User: How can a nanobody grip a site that mixes greasy side chains, acidic groups and backbone needing hydrogen-bond partners? The target is a SnoaL-like domain protein from Roseovarius.

Target: MSDHDHLMDLFQRYEAALQSGDSGACAACYAEDAEYVASAMAPVRGRAAIRDLHDELFLVGVKKWSLHVRSITVSGWMAYSRQAVLSDGTGSDVMLVAVKGTDGVWLIQAEAEIPRR

Starting nanobody: EVQLLESGGGLVQPGGSLRLSCAASGFTFSKAFMSWVRQAPGKGPEWVSGISSTGSLIYYADSVKGRFTISRDNSKNTLYLQMNSLRAEDTAVYYCAKEGVRGLFLRLDYRGQGTLVTVSS

In silico complex, binder last:
Amino acid sequence: MSDHDHLMDLFQRYEAALQSGDSGACAACYAEDAEYVASAMAPVRGRAAIRDLHDELFLVGVKKWSLHVRSITVSGWMAYSRQAVLSDGTGSDVMLVAVKGTDGVWLIQAEAEIPRR
Amino acid sequence: EVQLLESGGGLVQPGGSLRLSCAASGFTFSKAFMSWVRQAPGKGPEWVSGISSTGSLIYYADSVKGRFTISRDNSKNTLYLQMNSLRAEDTAVYYCAKEGVRGLFLRLDYRGQGTLVTVSS
């Protein structure tokens, strides 16, 4: 499979985890030292804290998740992707960075909201 | 109707302390991310601190980290901000805010009318 195909598989697993409300499966799509960066908050760092964030999002009661990949750009062991993530009919645009480990496995290394004007 | 009623503002000397409270109604408080936002005279709003619905995740702006403490009591539908080591630059109207979820990110949904904090000799 191409790197593009592996990245699409990663993003499909993440979408399925969101849709099932499975915070552990969500966190497993992230690198152990990944960070989740938003302009107004301190970064959420590490897989455990990212799991806790997903638990809190699911507690809010948002249920209808969908993930729309707009683009994927692969450069060696790194890739970035513009995506839209929707929850219950509203969404945010994101920039996502993924990294391929020495084992050939792609994981999300960083995720940040793209602010709207 | 969502209502957020801030209290506890006032005049305090530099180095002093204040505790702000926010009484919330019209939504399930225990399922909402909450934040404090402040606006100094003549400036735009500045996010100060945020807390997740259970309190498991807490965030601070760099300008207040180590001096301010956010907390919540879900049994009383109340959000708090303990402000210590106050400085003149902390002078602002402080707003309690309810965050909404958009995709994977938080956005301000509602804010209260605010409570004025003045730090002056």

Advisor: It must cover the nonpolar surface while satisfying the polar groups it buries. All structures and binding outcomes here are computed predictions, not measurements. Numbering runs sequentially along each chain, not by an antibody scheme.

Initially, the binder's CDR3 loop sets Leu104 against target Tyr14, Tyr36, Trp65 and Val85, with binder Phe105 lying on nearby strands. Serines and a threonine in CDR2 hydrogen-bond to Glu56 on a target helix, which Phe33 of CDR1 also touches.

User: Does mutating binder leucine 57 to methionine and leucine 104 to isoleucine disrupt association?

Advisor: No, predicted association is about the same, so the starting design remains the incumbent. In CDR2, Met57 keeps target Asp52 and Leu53 and adds Glu56. Binder Ile104 trades target Tyr14 for Leu18 and Glu111. Both mutations preserve size and greasiness, which may explain the tolerance.

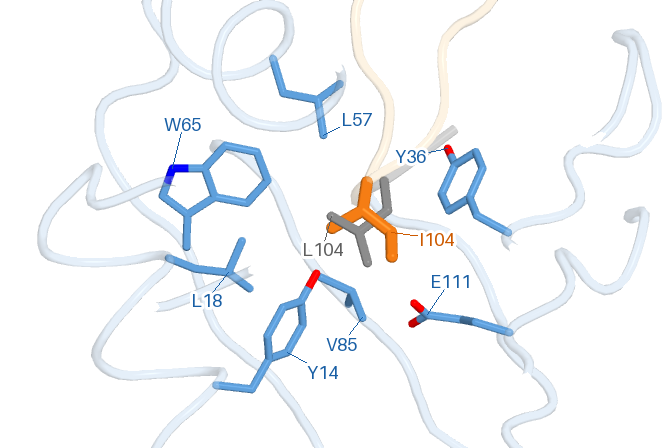
Leucine 104 to isoleucine, old side chain gray and new orange, with target residues including Tyr14, Leu18 and Trp65 in blue. Throughout, dashed lines are the polar contacts of just the one model drawn; a bond that most other predictions lack is treated as absent in the text.

User: Assess whether phenylalanine 33 to tyrosine with arginine 107 to lysine damages binding.

Advisor: It does; predicted binding suffers greatly. Binder Phe33 lies against target Glu56, Leu57 and Val60, while Arg107 in CDR3 forms a salt bridge with target Glu113. The candidate cannot be placed reliably, so contacts cannot explain the loss.

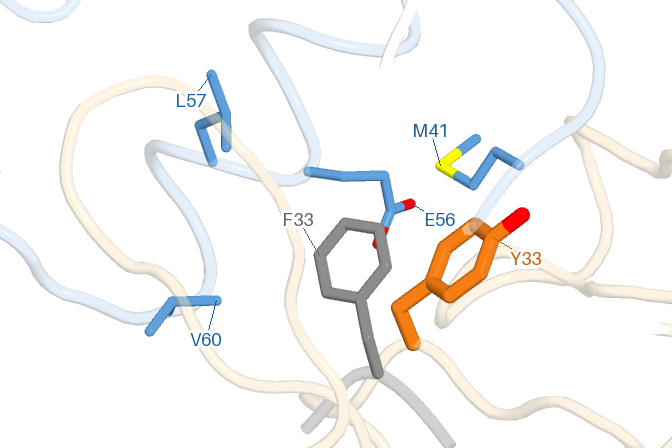
Phenylalanine 33 to tyrosine beside target Met41, Glu56, Leu57 and Val60.

User: Characterise the outcome of lysine 31 to arginine with arginine 102 to proline.

Advisor: Severely impaired predicted binding, with no dependable pose. Lys31 in CDR1 only grazes the target, whereas the backbone of binder Arg102 hydrogen-bonds to target Ser92. Proline might distort CDR3, though its effect is not isolated.

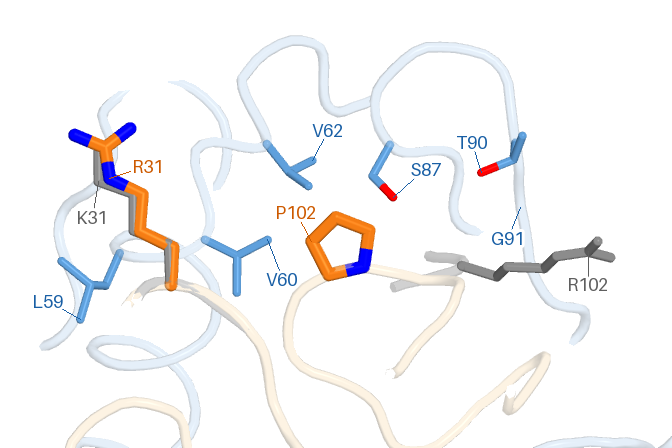
Arginine 102 to proline and lysine 31 to arginine, overlaid on the earlier pose near target Leu59 and Thr90.

User: Would serine 56 to glycine with leucine 108 to isoleucine count as affinity maturation?

Advisor: Yes, predicted affinity improves, making this candidate the incumbent. Binder position 56 gives up its hydrogen bond to target Glu56, and position 108 has no lasting contact before or after. Elsewhere, binder Leu104 gains target Ser92 and Glu111, and binder Leu106 reaches target Leu57. The benefit may come indirectly, from the loops settling differently.

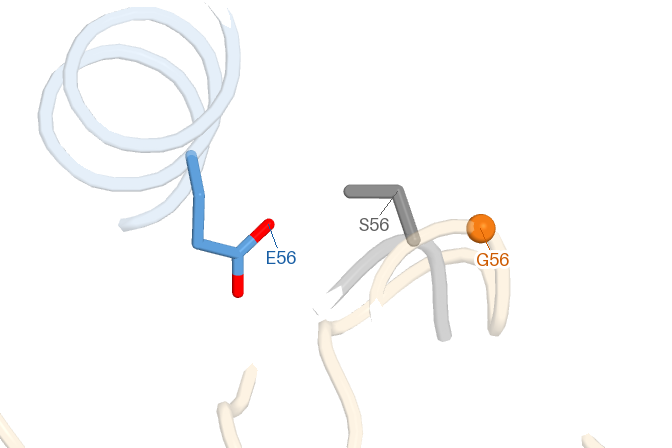
Serine 56 to glycine beside target Glu56.

User: Report the expected outcome of lysine 31 to arginine with glutamate 99 to phenylalanine.

Advisor: Likely improved over the incumbent, and both carry forward. Binder Arg31 hydrogen-bonds to the backbone of target Leu59, a residue lysine merely brushes. In CDR3, Phe99 rests on target Ala40, which glutamate scarcely reaches. Longer polar reach and better nonpolar cover could each contribute.

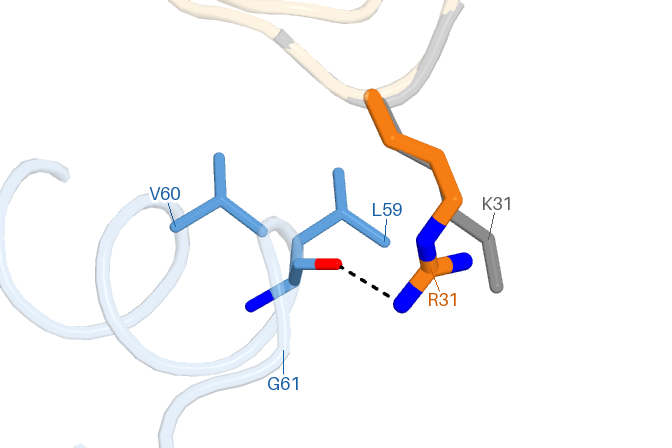
Lysine 31 to arginine near target Leu59, Val60 and Gly61.

User: Does alanine 32 to tyrosine with phenylalanine 99 to lysine disrupt association?

Advisor: Yes, predicted association is badly disrupted, and no trustworthy complex emerges. Lysine puts a charge where the binder's ring covers target Ala40, and tyrosine adds bulk where alanine just skims target Glu56. Either could be responsible.

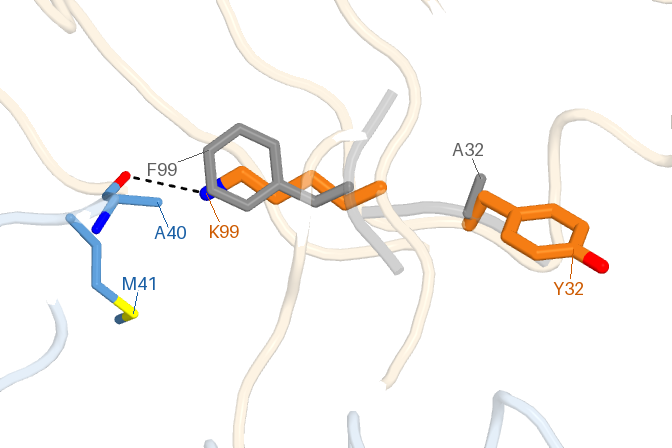
Phenylalanine 99 to lysine and alanine 32 to tyrosine, with target Ala40 and Met41.

User: Assess whether serine 53 to histidine with leucine 104 to isoleucine damages binding.

Advisor: It does; modelled binding falls sharply. Binder His53 retains hydrogen bonding to target Glu56 and adds contact with Leu59. Binder Ile104 gains target Leu18 and Trp65 but loses the backbone bond to Ser92. Isoleucine is tolerated in the first candidate, so histidine or the changed background may matter.

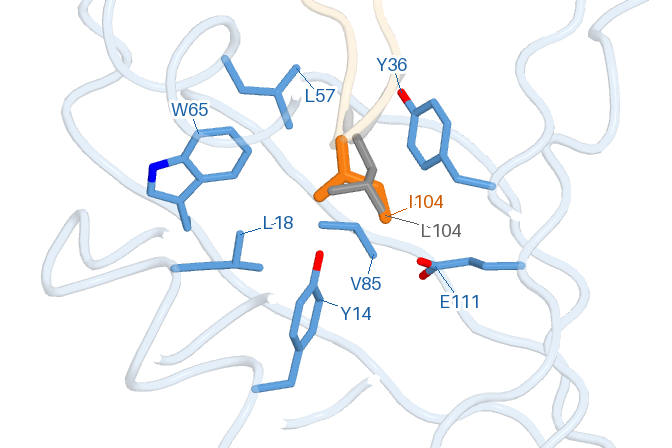
Leucine 104 to isoleucine among target Leu18, Tyr36, Trp65 and Val85.

User: Characterise serine 52 to arginine with leucine 104 to phenylalanine.

Advisor: Greatly impaired binding is predicted, even though binder Arg52 goes from touching target Glu56 to forming salt bridges with Asp52, Asp55 and Glu56. Binder Phe104 loses the backbone bond to target Tyr36, and binder Phe99 leaves target Ala40. The added bulk may unseat CDR3.

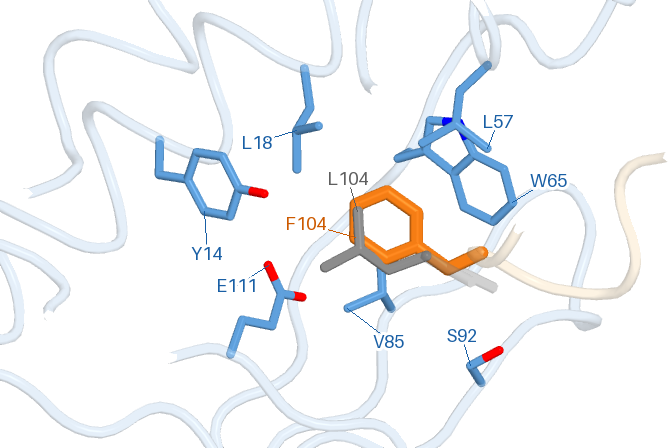
Leucine 104 to phenylalanine among target Leu18, Trp65, Val85 and Ser92.

User: Would arginine 31 to lysine with valine 101 to isoleucine mature affinity?

Advisor: No, predicted affinity erodes. Binder Lys31 lacks the bond to target Leu59's backbone, while binder Ile101 keeps target Leu57 but swaps Val62 for Val60. This fits a useful role for arginine without proving it.

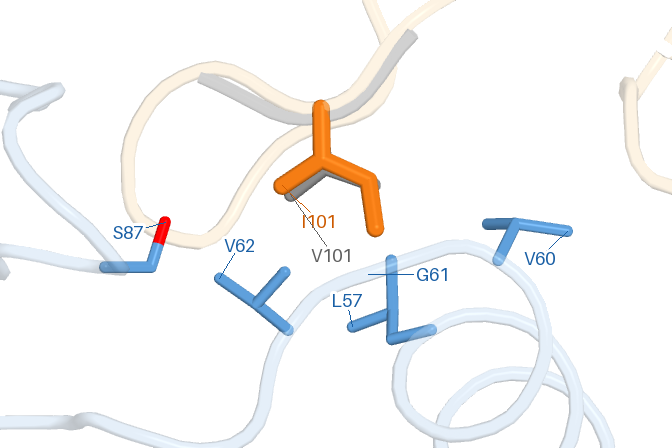
Valine 101 to isoleucine near target Leu57, Val60 and Val62.

User: What is expected from arginine 102 to aspartate with leucine 104 to tryptophan?

Advisor: Binding is likely far weaker than the incumbent's. Binder Asp102 turns a like-charge encounter with target Arg116 into a salt bridge. Binder Trp104 reaches target His54 and Phe58, among others, but loses the backbone bond to Tyr36, and binder Val101 slips off target Leu57 and Val62. Loop fit may outweigh the new contacts.

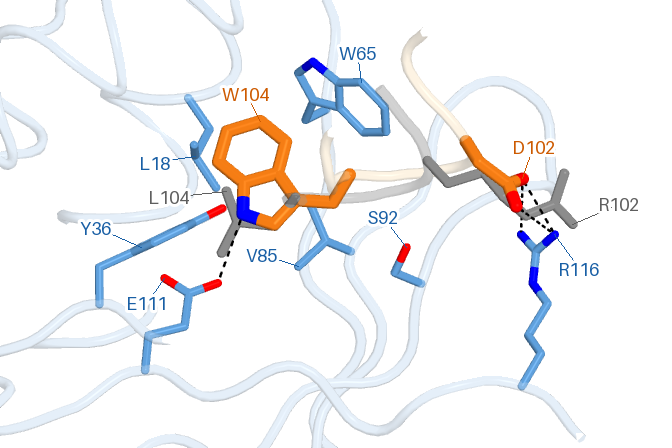
Leucine 104 to tryptophan and arginine 102 to aspartate, with target Tyr36, Trp65 and Arg116.

User: Does leucine 106 to aspartate disrupt association?

Advisor: Yes, predicted association deteriorates steeply, leaving no credible pose. In the incumbent, Leu106 nestles against target Met41 and Leu57 and bonds through its backbone to target Tyr36. This mutation stands alone, and the likely cost is burying a carboxylate among greasy side chains.

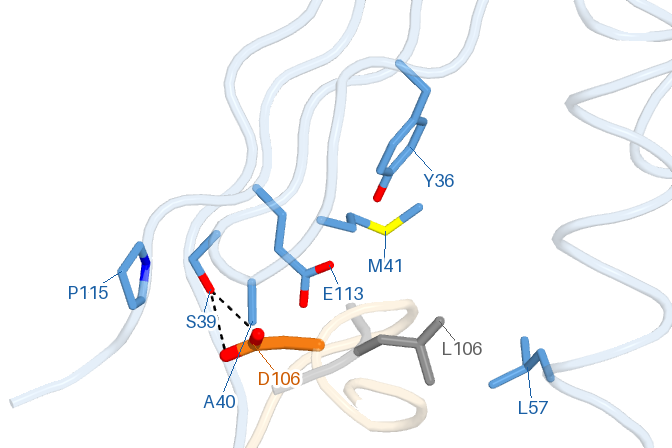
Leucine 106 to aspartate near target Tyr36, Met41 and Leu57.

User: Assess whether phenylalanine 99 to leucine with arginine 102 to threonine damages binding.

Advisor: It does; computed binding suffers heavily. Both smaller side chains hardly reach their target neighbours, Ala40 and Thr90 respectively. Binder Leu106 also loses target Met41 and its bond to Tyr36, suggesting that the loosening spreads along CDR3.

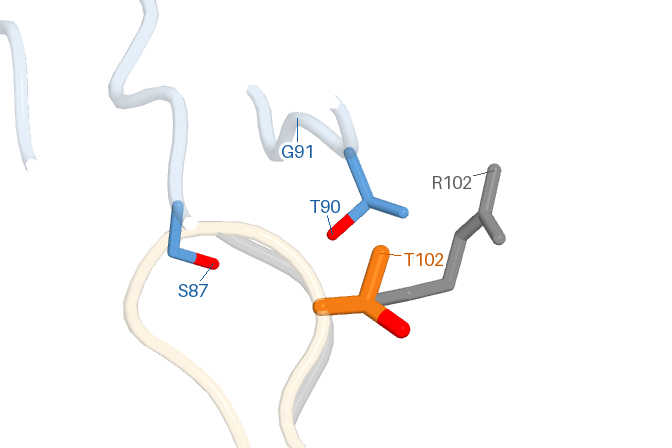
Arginine 102 to threonine near target Ser87, Thr90 and Gly91.

User: Characterise leucine 104 to isoleucine with leucine 106 to tryptophan.

Advisor: Strongly impaired binding, by prediction. Binder Ile104 loses the backbone bond to target Ser92. Binder Trp106 keeps leucine's partners and extends to target Glu56 and Val60, while binder Phe33 loses touch with that glutamate. The large ring may crowd its neighbours.

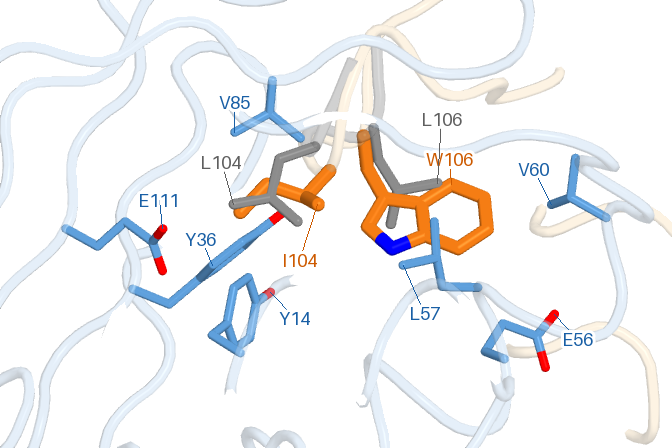
Leucine 104 to isoleucine and leucine 106 to tryptophan, with target Tyr36, Glu56 and Val60.

User: Would arginine 31 to glutamine with tyrosine 59 to phenylalanine be affinity-maturing?

Advisor: No, modelled affinity erodes greatly. Binder Gln31 drops the bond to target Leu59's backbone, while Phe59 in CDR2 keeps target Val44 and adds Met41. The missing arginine is again a suspect, but so is the lost tyrosine hydroxyl.

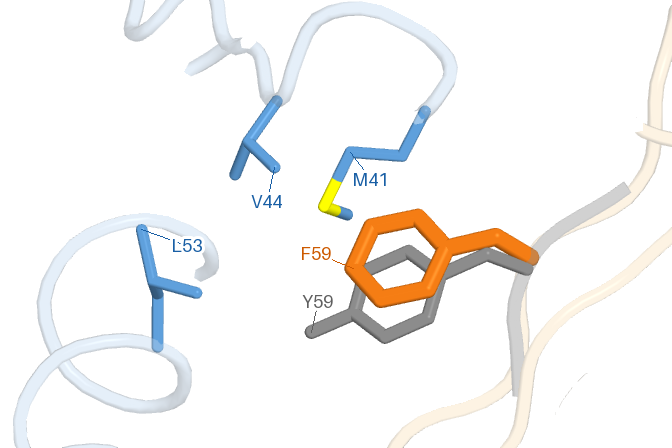
Tyrosine 59 to phenylalanine near target Met41, Val44 and Leu53.

User: Report the expected outcome of phenylalanine 33 to lysine with phenylalanine 105 to lysine.

Advisor: Likely far below the incumbent, with the placement uncertain. Binder Phe33 covers target Met41 and Glu56, and binder Phe105 spreads over target residues including Tyr36, Val94 and Ala112. Despite nearby acids, flexible, charged lysines probably cannot replace these flat nonpolar faces.

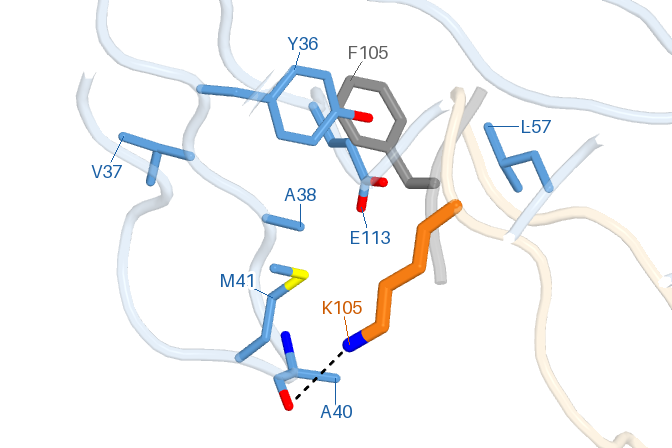
Phenylalanine 105 to lysine near target Tyr36, Ala38 and Glu113.

User: Does serine 53 to glycine with arginine 102 to asparagine disrupt association?

Advisor: Yes, severe disruption is predicted. Binder Asn102 replaces simple contact with target Thr90 by hydrogen bonds to Thr90, Gly91 and Ser92. However, binder Gly53 loses both side-chain and backbone bonding to target Glu56, which may be the more valuable anchor.

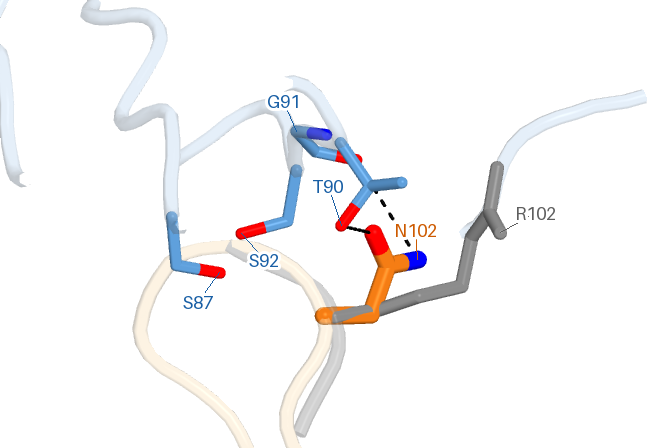
Arginine 102 to asparagine near target Thr90, Gly91 and Ser92.

User: Assess whether phenylalanine 33 to tyrosine with serine 52 to asparagine damages binding.

Advisor: It does; predicted binding is much poorer. Binder Tyr33 keeps target Glu56 but loses Met41, and binder Asn52 retains little of serine's contact with that glutamate. Both candidates carrying Tyr33 fare badly, hinting that its hydroxyl fits poorly, although neither tests it alone.

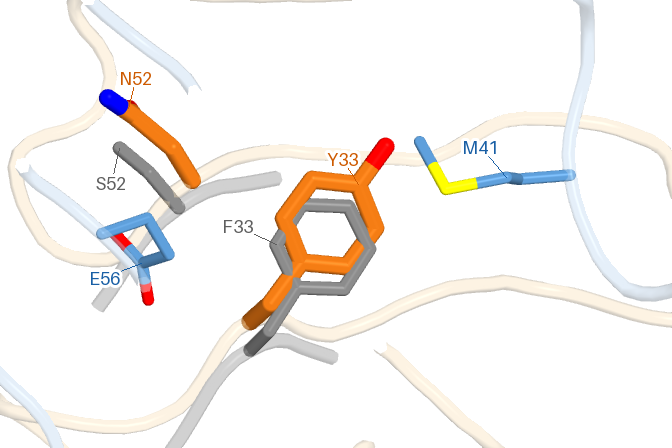
Phenylalanine 33 to tyrosine and serine 52 to asparagine, with target Met41 and Glu56.

User: Characterise arginine 107 to asparagine.

Advisor: Improved predicted binding, and a new incumbent. Binder position 107 exchanges its salt bridge with target Glu113 for contact with Ala40. Binder Phe105 gains target Val37, and binder Arg102 no longer sits near target Arg116 or against Thr90. A compact, neutral side chain may let CDR3 settle better, repaying the lost bridge.

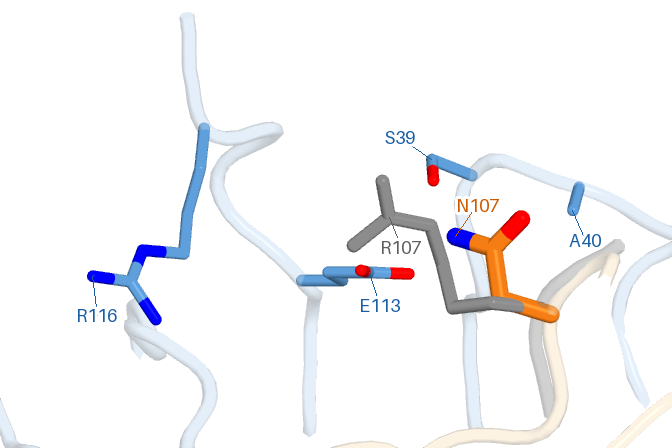
Arginine 107 to asparagine near target Ala40, Glu113 and Arg116.

User: Would phenylalanine 33 to asparagine with leucine 104 to valine mature affinity?

Advisor: No, expected affinity drops sharply, and the complex has no reliable arrangement. Both mutations shrink side chains that touch the target, at Met41 and Glu56 for the first and Val85 and Glu111 for the second. Lost packing is a plausible cause.

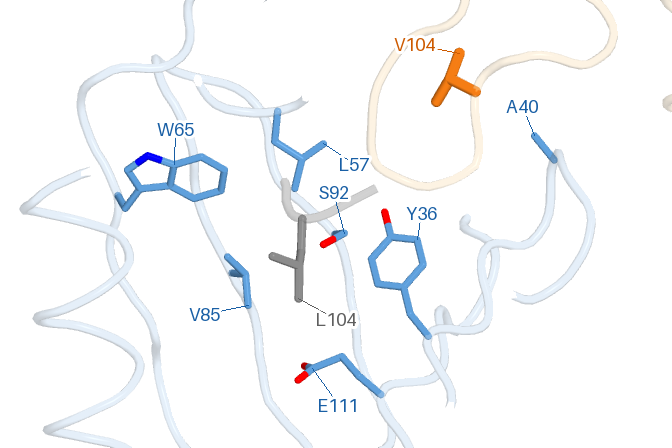
Leucine 104 to valine, overlaid on the earlier pose near target Tyr36, Val85 and Glu111.

User: Which design comes out best, and what does this target want?

Advisor: The best carries lysine 31 to arginine, serine 56 to glycine, glutamate 99 to phenylalanine, arginine 107 to asparagine and leucine 108 to isoleucine. It is predicted to bind far better than the start, with a confidently modelled interface.

Its sequence: EVQLLESGGGLVQPGGSLRLSCAASGFTFSRAFMSWVRQAPGKGPEWVSGISSTGGLIYYADSVKGRFTISRDNSKNTLYLQMNSLRAEDTAVYYCAKFGVRGLFLNIDYRGQGTLVTVSS

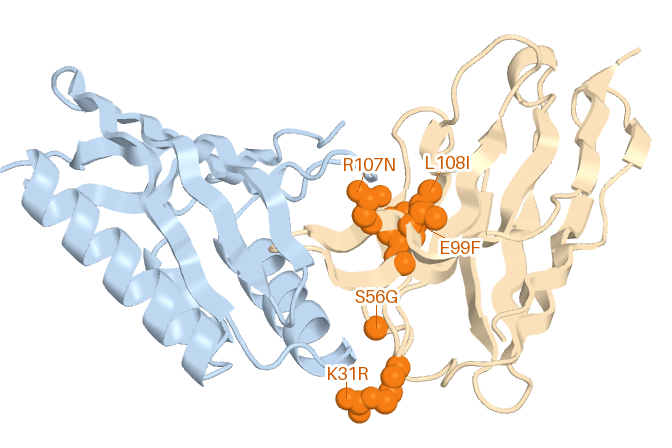
The final complex, target pale blue and binder pale orange, with side chains that differ from the start as orange spheres.

The predictions favor a hydrophobic CDR3 whose backbone also engages the target. Binder Leu104 bonds to target Tyr36 and Ser92, binder Phe105 covers the strands, and binder Val101 and Leu106 meet target Leu57. Around that core, they favor aromatic rings at binder positions 33 and 99, a small hydroxyl at 53 for target Glu56, and arginine at 31 to reach target Leu59's backbone. These preferences are inferred from contacts and paired mutations.

Single mutations give the clearest guidance: in the binder, neutral asparagine is favored over arginine at 107, and leucine over aspartate at 106. More tentatively, the predictions argue against lysine in place of the interface phenylalanines and against bulky rings at binder positions 104 and 106. Extra salt bridges or hydrogen bonds bring no predicted gain in candidates that also give up the bonds from binder position 104 to target Tyr36 or from binder position 53 to target Glu56.